# A helical minibinder against a pectinesterase inhibitor domain

A leucine on a loop just past the end of a target helix marks this binding site, and side chains from two binder helices converge on it. The target is a pectinesterase inhibitor domain-containing protein from the olive family, Oleaceae, and its partner is a 76-residue minibinder.

Target sequence: MAIGKFNSFSFFLLAIVASIFTQHASATSIDASSLCKSSKDKDLCATMVNGATNWHDAIGNAINATLSVANELQSKSGFVAASIANLPPSIKETCKESFQTTSDMLHEGLEHLAAGDNSSLHTKLSAALDTECTDELSDHGVASPIANMIEDLHKKVSVCLAIMIQNENVTA

Starting binder: MIDELLKIKDPALRRRRILEARAEFRRRLAEVDRARDEVRRRYRDDPERAREILKGLKYPRIPVKADVKAHNLLLQ

The two are predicted to dock like this:
């Protein structure tokens, strides 16, 4: 008699259901409101996590959104250069180094995230805030679209740090 | 640390002290990064050994909640 026929079929269905439940539970465990709980700008944070359903993907999405602004500041050289063209060369160099530092720290943060090194990730995100350019622009009374872009960049770094709080393994 | 600096009442002094603390943090981070880069270069043909040594080259740390508060104050 084919006893294994019924038991194998029943066991096969139970194994499939168990696998589906495991995937389903993992996929539905996180929402944007919990990931953005510590952010001052919850709407910006929700946009930056971009539908991610877990912390790892949420912080990765947020870092990439921040990199897009940093890359825009670096790559629109004609627009950016025109906005600061009347400033001393030392201030132009300070701003260029500031954008490069932010971009480098965010890229290295993504590498740490991929390696599961969340402590180093936090260190790089903390270092990604470089206020020297905005301080020089403020001291010289510059009110321009570039100052608004830099403010947007800094707000996004702050969102990334707020999302870091929501990972229990990076505290202390 | 940053926690104590957050208690400073004068906003201009608080900002200056936080920026000074962050400048020191960045300098120490650069020292660790240089040491890590040297390990990667020296042991490029022995990645398992490099990985083990890199575990001992830790970055400077700031408590995450204090870091977020300091970051938000710098943006005001």
């Amino acid at each position: 008699m084919a006893i294994g026929k019924f038991n194998s079929f029943s066991f096969f269905l139970l194994a499939i259901v168990a696998s589906i439940f495991t995937q389903h539970a993992s996929a539905t465990s996180i929402d944007a409101s919990s990931l953005c709980k510590s952010s001052k700008d919850k709407d910006l944070c929700a946009t930056m996590v971009n539908g991610a359903t877990n912390w790892h993907d949420a912080i990765g999405n947020a870092i990439n959104a921040t990199l897009s602004v940093a890359n825009e500041l670096q790559s629109k050289s004609g627009f950016v250069a025109a906005s600061i063209a009347n400033l001393p060369p030392s201030i132009k160099e300070t701003c260029k180094e500031s954008f490069q530092t932010t971009s480098d720290m965010l890229h290295e943060g993504l590498e740490h995230l991929a390696a599961g090194d969340n402590s180093s990730l936090h260190t790089k995100l903390s270092a990604a805030l470089d206020t020297e350019c905005t301080d020089e622009l403020s001291d010289h009374g510059v009110a321009s679209p570039i100052a608004n872009m830099i403010e947007d960049l800094h707000k996004k770094v702050s969102v990334c740090l707020a999302i870091m709080i929501q990972n229990e393994n990076v505290t202390a | 640390m940053i926690d104590e600096l957050l208690k400073i009442k004068d906003p201009a002094l608080r900002r200056r002290r936080i920026l000074e603390a962050r400048a020191e943090f960045r300098r120490r981070l650069a020292e660790v990064d240089r040491a890590r880069d040297e390990v990667r270069r020296r042991y490029r043909d022995d990645p398992e050994r490099a990985r083990e040594i890199l575990k001992g080259l830790k970055y400077p740390r700031i408590p995450v909640k204090a870091d977020v508060k300091a970051h938000n104050l710098l943006l005001q």

The binder's helix 2 runs along the target from T123 past that leucine, L129. Its helix 4 lies against the target helix bearing S158, L161 and I165, and a binder loop crosses near target S120 and T123. Each round alters the parent, meaning the best design so far. All structures and binding effects here are computed and would need confirming by experiment.

## The central helix and the leucine loop

Round 1 makes the changes F25->Y/D67->E. The binder's F25 rests against target T123, S126 and A127, while its D67 hydrogen-bonds to target H122 and S126. If this pair is engineered into the binder, the target is predicted to find it a far looser partner. No reliable bound arrangement emerges. Both side chains grow and may crowd the surface around target S126, but their effects cannot be separated.

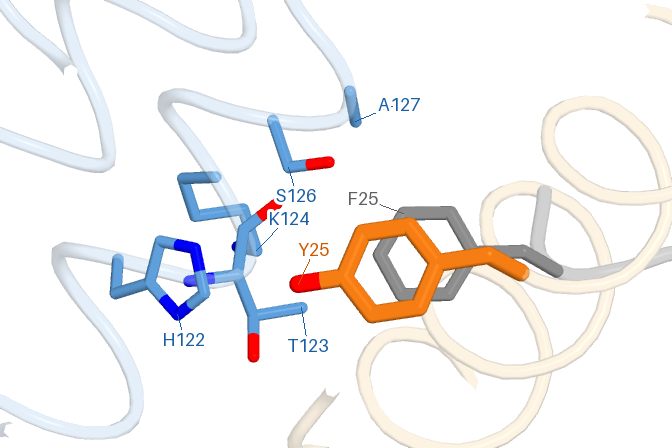
F25->Y overlaid on the parent's pose, with the old side chain gray, the new one orange, and target residues including T123, S126 and A127 blue. Only one of the repeated predictions is pictured each time, with dashes for its possible hydrogen bonds; only those that persist from model to model count as bonds in the text.

Round 2 tries R26->A in helix 2. The arginine forms a salt bridge with target D130 and hydrogen-bonds to the backbone of A127 and L129. Once alanine takes its place, binding is expected to fall sharply relative to the parent. The variant has no dependable placement on the target. A methyl group supplies neither charge nor hydrogen bonds, which suggests that the arginine is an anchor.

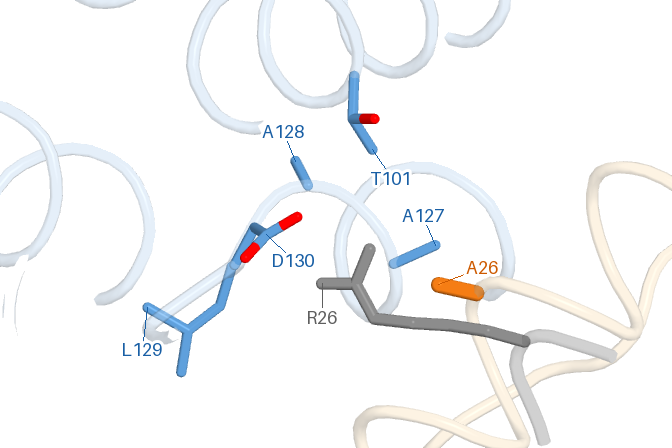
R26->A overlaid on the parent's pose, near target A127, L129 and D130.

Round 3 brings Y59->L to the binder loop, where the tyrosine lies against target S120, T123 and K124 and hydrogen-bonds to K124. The modelled complex bearing leucine is likely tighter than the parent's, and the change is carried forward. L59 keeps the contacts with S120 and T123, and binder D67 now touches target L161. The tyrosine's hydrogen bond appears dispensable, and a smaller nonpolar group may fit this patch more comfortably.

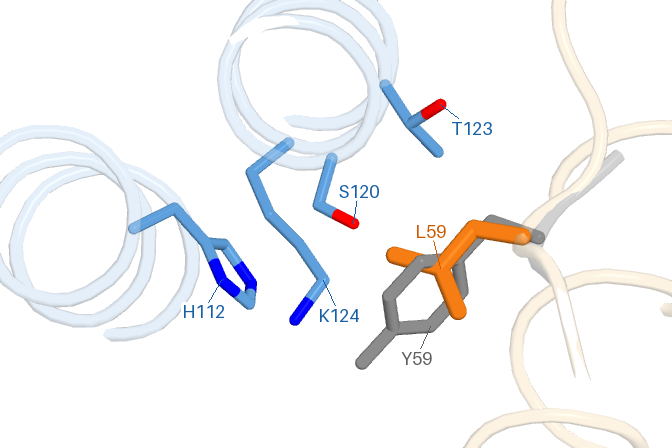
Y59->L beside target S120, T123 and K124.

Round 4 combines F25->Y/K65->R. The phenylalanine covers target T123, S126 and A127, and the lysine, in helix 4, leans on target I165. Applied to the parent, these changes yield a much looser predicted binder. Y25 hydrogen-bonds to the T123 backbone and R65 still meets I165. Among other shifts, binder R15 loses its salt bridge to target D135. Both variants containing Y25 fare badly, hinting that the hydroxyl is hard to accommodate, although neither tests it alone.

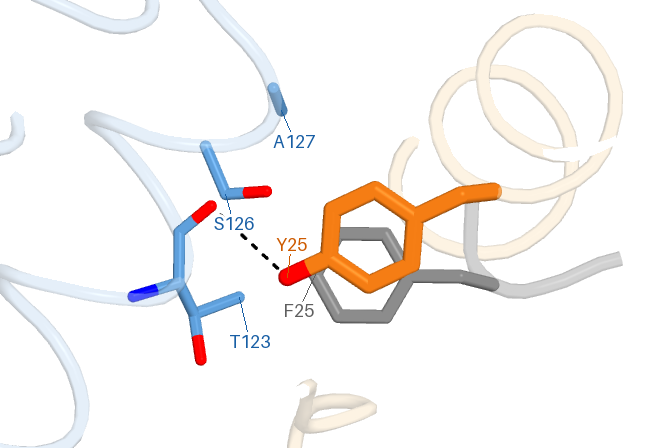
F25->Y against target T123, S126 and A127.

## Helix 4 and the loop leading into it

Round 5 introduces V68->I/H71->L. Binder V68 sits against target L161 and I165, while binder H71 contacts target L129, V157 and L161 and hydrogen-bonds to S158. If both changes are built in, the target is expected to hold the binder far more loosely. The binding geometry becomes uncertain. Leucine cannot reproduce the histidine's flat shape or hydrogen bonding, and isoleucine may overfill the valine's space, so either could be responsible.

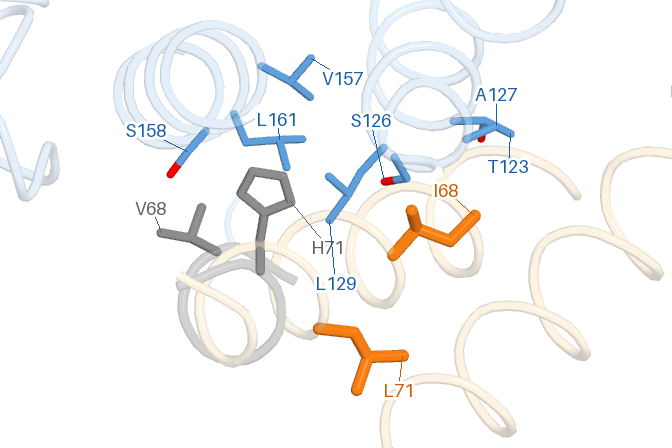
V68->I/H71->L overlaid on the parent's pose, near target L129, V157, S158 and L161.

Round 6 tests P63->Y at a loop proline that only grazes target H122. With tyrosine there, binding is predicted to drop steeply, and no trustworthy complex results. So slight a contact does not explain the loss. Proline restricts the backbone, and it may hold the loop in a shape that positions helix 4.

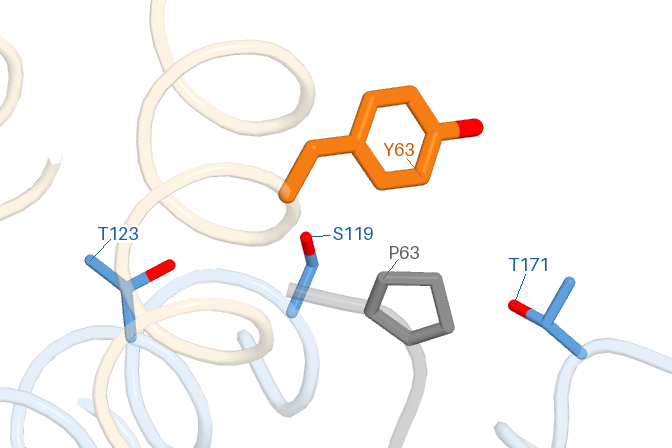
P63->Y overlaid on the parent's pose, near target S119, T123 and T171.

Round 7 pairs L59->K/H71->L. The loop leucine touches target S120 and T123, and the histidine lies among target L129, V157, S158 and L161. The resulting complex is computed to be far looser than the parent's, with no well-defined orientation. A lysine near target K124 could be repelled. The change at position 71 is shared with round 5, which casts suspicion on it without isolating it.

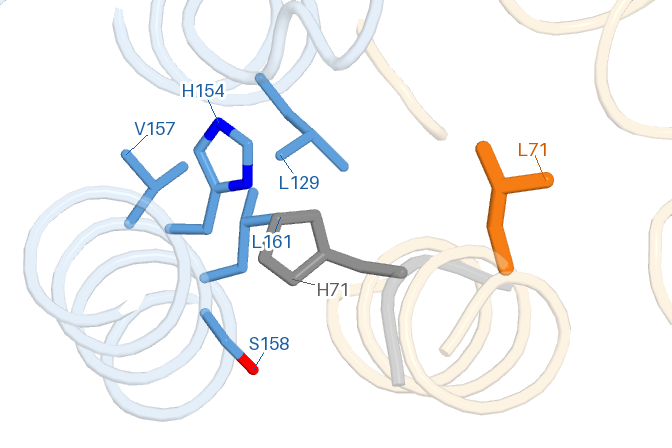
H71->L overlaid on the parent's pose, among target L129, H154, V157, S158 and L161.

Round 8 makes R36->T/L75->W. Binder R36, in helix 2, has no lasting contact with the target, whereas L75, just beyond helix 4, rests on target H154 and K155. Together the changes yield a far weaker binder in the prediction. W75 keeps H154 but leaves K155 for target L129 and T134. Contacts shift along helix 2 as well, where R15 loses its bridge to target D135. The bulky indole may disturb the binder's seating, or threonine may destabilize its helix.

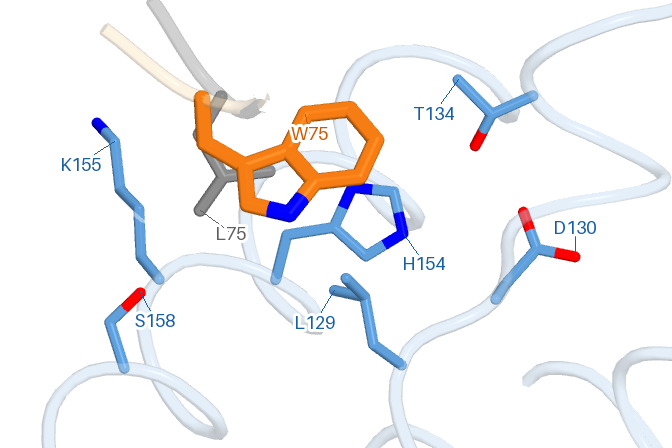
L75->W near target L129, T134, H154 and K155.

## The flanks of the site

Round 9 tries L29->V/N72->H. In helix 2, L29 contacts target T123 and K124, and in helix 4, N72 hydrogen-bonds to target S158. If these changes are engineered in, the target is predicted to find the binder a tighter partner, and both pass into the parent. V29 keeps the leucine's contacts and adds target M105 and A127, while H72 lies against target K40. Binder R26 gains a salt bridge to target E132 as binder R15 loses its own to D135. The shorter valine may let helix 2 settle closer, though the histidine could equally contribute.

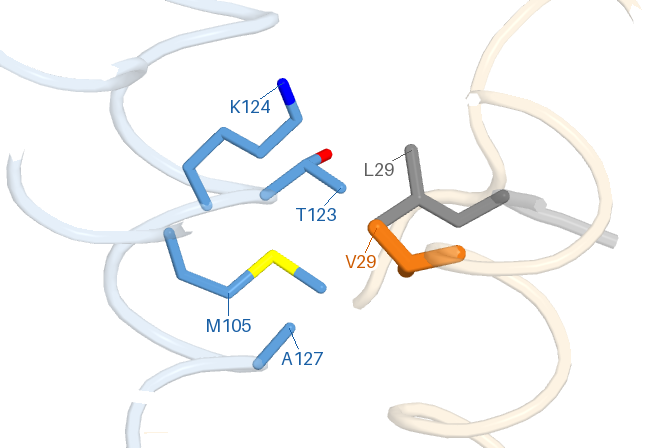
L29->V among target M105, T123, K124 and A127.

Round 10 puts L59->N/I62->Q into the binder loop. L59 now touches target S120, T123 and K124, while I62 only brushes target H122 and S126. Once both become amides, binding is expected to decrease greatly. N59 hydrogen-bonds to S120 and keeps T123 but loses K124, and Q62 makes no persistent contact. As in round 3, nonpolar fit may matter more here than a hydrogen bond, although I62 may also support the loop's shape.

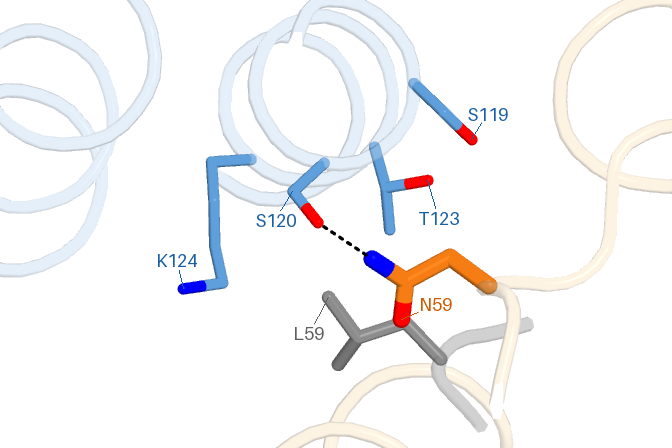
L59->N beside target S119, S120, T123 and K124.

Round 11 changes one residue, H72->Y, where the histidine leans on target K40. The modelled complex with tyrosine is likely looser than the parent's. Y72 still meets K40 and adds hydrogen bonds to the backbone of target S38 and K40, so the contacts do not account for the decline. Placing the longer side chain may cost more than those bonds return.

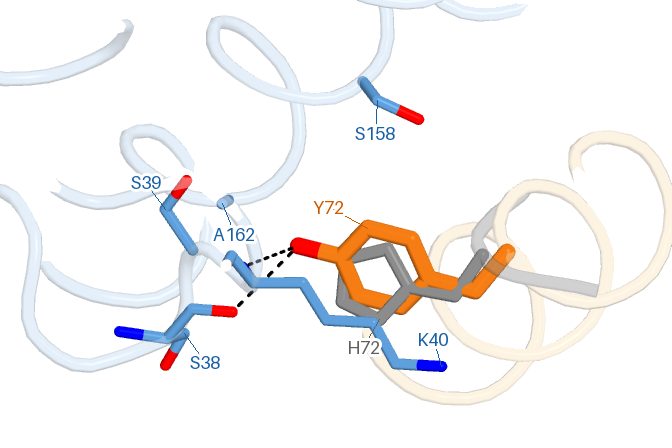
H72->Y near target S38, K40 and S158.

Round 12 applies R26->E/R61->M. By now binder R26 bridges to target E132 and hydrogen-bonds to S98, T102 and the backbone from A127 to L129. Binder R61 hydrogen-bonds to target S119. The pair yields a far looser predicted binder, whose position on the target is unresolved. Glutamate cannot donate the arginine's hydrogen bonds and would face a like charge at E132. Given round 2, position 26 is the likelier cause.

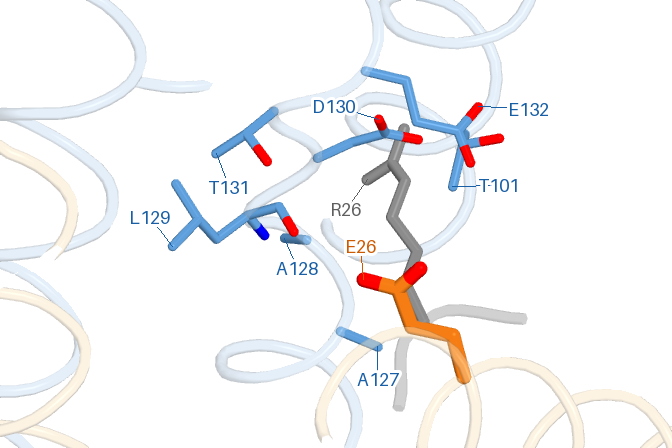
R26->E overlaid on the parent's pose, near target A127, L129, D130 and E132.

Round 13 introduces A30->I/R61->P. The alanine in helix 2 scarcely reaches target M105, and the loop arginine bonds to target S119. If both changes are made, the target is expected to find an essentially unchanged partner, so the parent stays. I30 meets target T101 and M105, while P61 loses the S119 bond and only skims target T123. Both positions may be tolerant, or a gain may offset a loss.

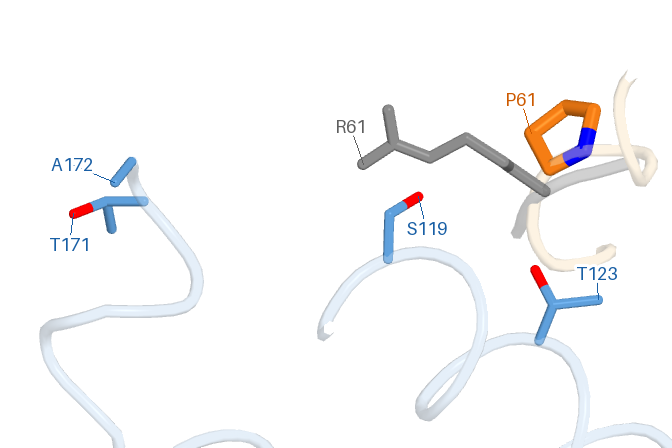
R61->P near target S119, T123, T171 and A172.

## Around target S126 and A127

Round 14 tests D67->T, at the aspartate that hydrogen-bonds to target H122 and S126. Once threonine stands there, binding is predicted to fall far below the parent's. T67 touches target S126 and L161 but makes neither bond. The longer glutamate also belongs to a poor variant in round 1, so the site probably prefers a carboxylate at the reach of aspartate.

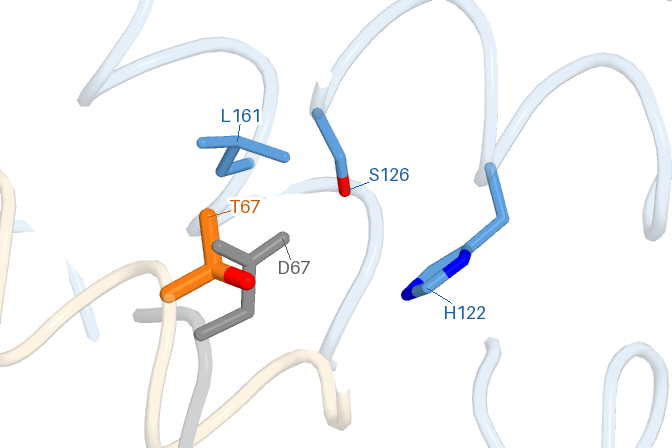
D67->T beside target H122, S126 and L161.

Round 15 makes R22->V/L57->I. Binder R22, in helix 2, hydrogen-bonds to target S126, while binder L57, in the loop, has no stable contact with the target. The complex bearing this pair is predicted to be tighter, and both changes are kept. V22 only grazes target L129 and T131, and I57 stays out of the interface. Elsewhere, binder R26 gains contact with target L129, and binder K65 with target I165. The benefit seems indirect, perhaps because a smaller neighbor leaves R26 more room, but neither change is tested alone.

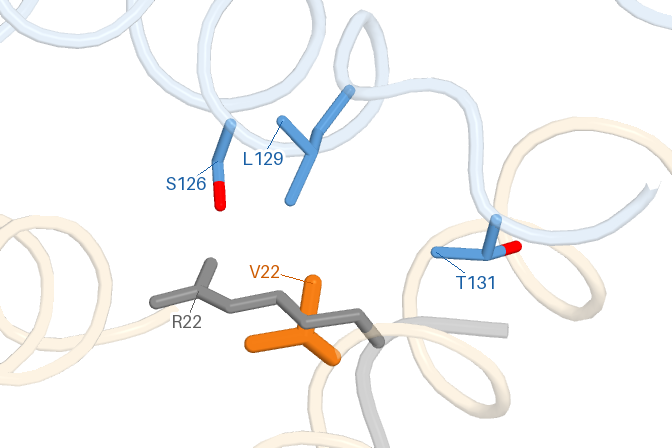
R22->V near target S126, L129 and T131.

Round 16 combines F25->I/R26->T. The phenylalanine covers target T123, S126 and A127, and the arginine links target S98, T102 and E132 with the backbone from A127 to L129. Applied to the parent, these changes yield a binder computed to be far looser. Both new side chains reach only A127, with T26 bonding to its backbone. Short, branched residues apparently cannot span the same surface, and losing the arginine might alone be enough to explain the result.

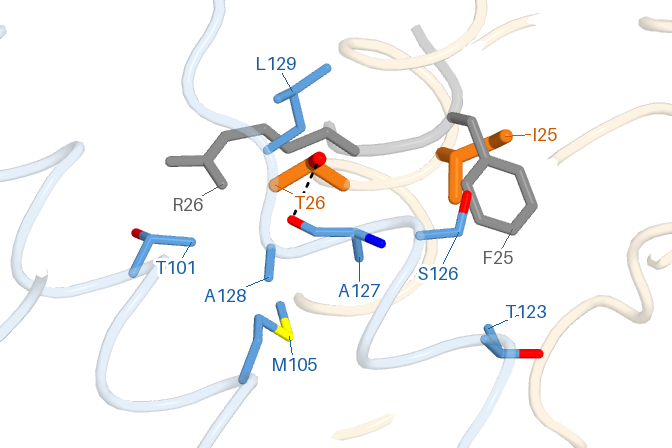
F25->I/R26->T near target T101, T123, S126, A127 and L129.

## The interface as a whole

The best design comes from round 15 and carries R22->V/L29->V/L57->I/Y59->L/N72->H. Its predicted binding is far better than that of the starting design, and its modelled interface is well defined.

Final binder: MIDELLKIKDPALRRRRILEAVAEFRRRVAEVDRARDEVRRRYRDDPERAREILKGIKLPRIPVKADVKAHHLLLQ

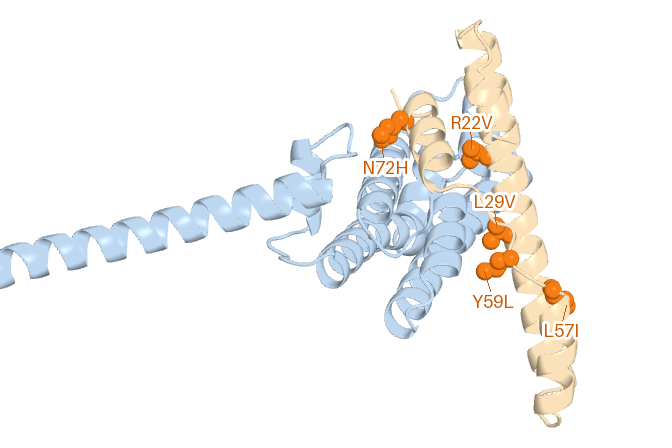
The whole final complex, with the target pale blue, the binder pale orange and the side chains that differ from the start as orange spheres.

The predictions favor two polar anchors on the binder, each supported by a single change. Arginine at 26 joins target E132 to nearby backbone and hydroxyl groups, and aspartate at 67 bonds to target H122 and S126. Proline at 63 is also preferred to tyrosine, probably for the shape it gives the loop.

Around these anchors, the predictions favor a compact fit, with leucine at 59 against target S120 and T123, and histidine over tyrosine at 72 beside target K40. Paired changes give less certain support to valine at 22, 29 and 68, phenylalanine at 25, histidine at 71 and leucine at 75.

They disfavor shortening either anchor, reversing the charge at 26 and, more tentatively, a polar residue at 59 or extra bulk at 25 and 75. An added hydrogen bond is a poor guide by itself, since Y25, N59 and Y72 all bond to the target in variants predicted to bind more weakly.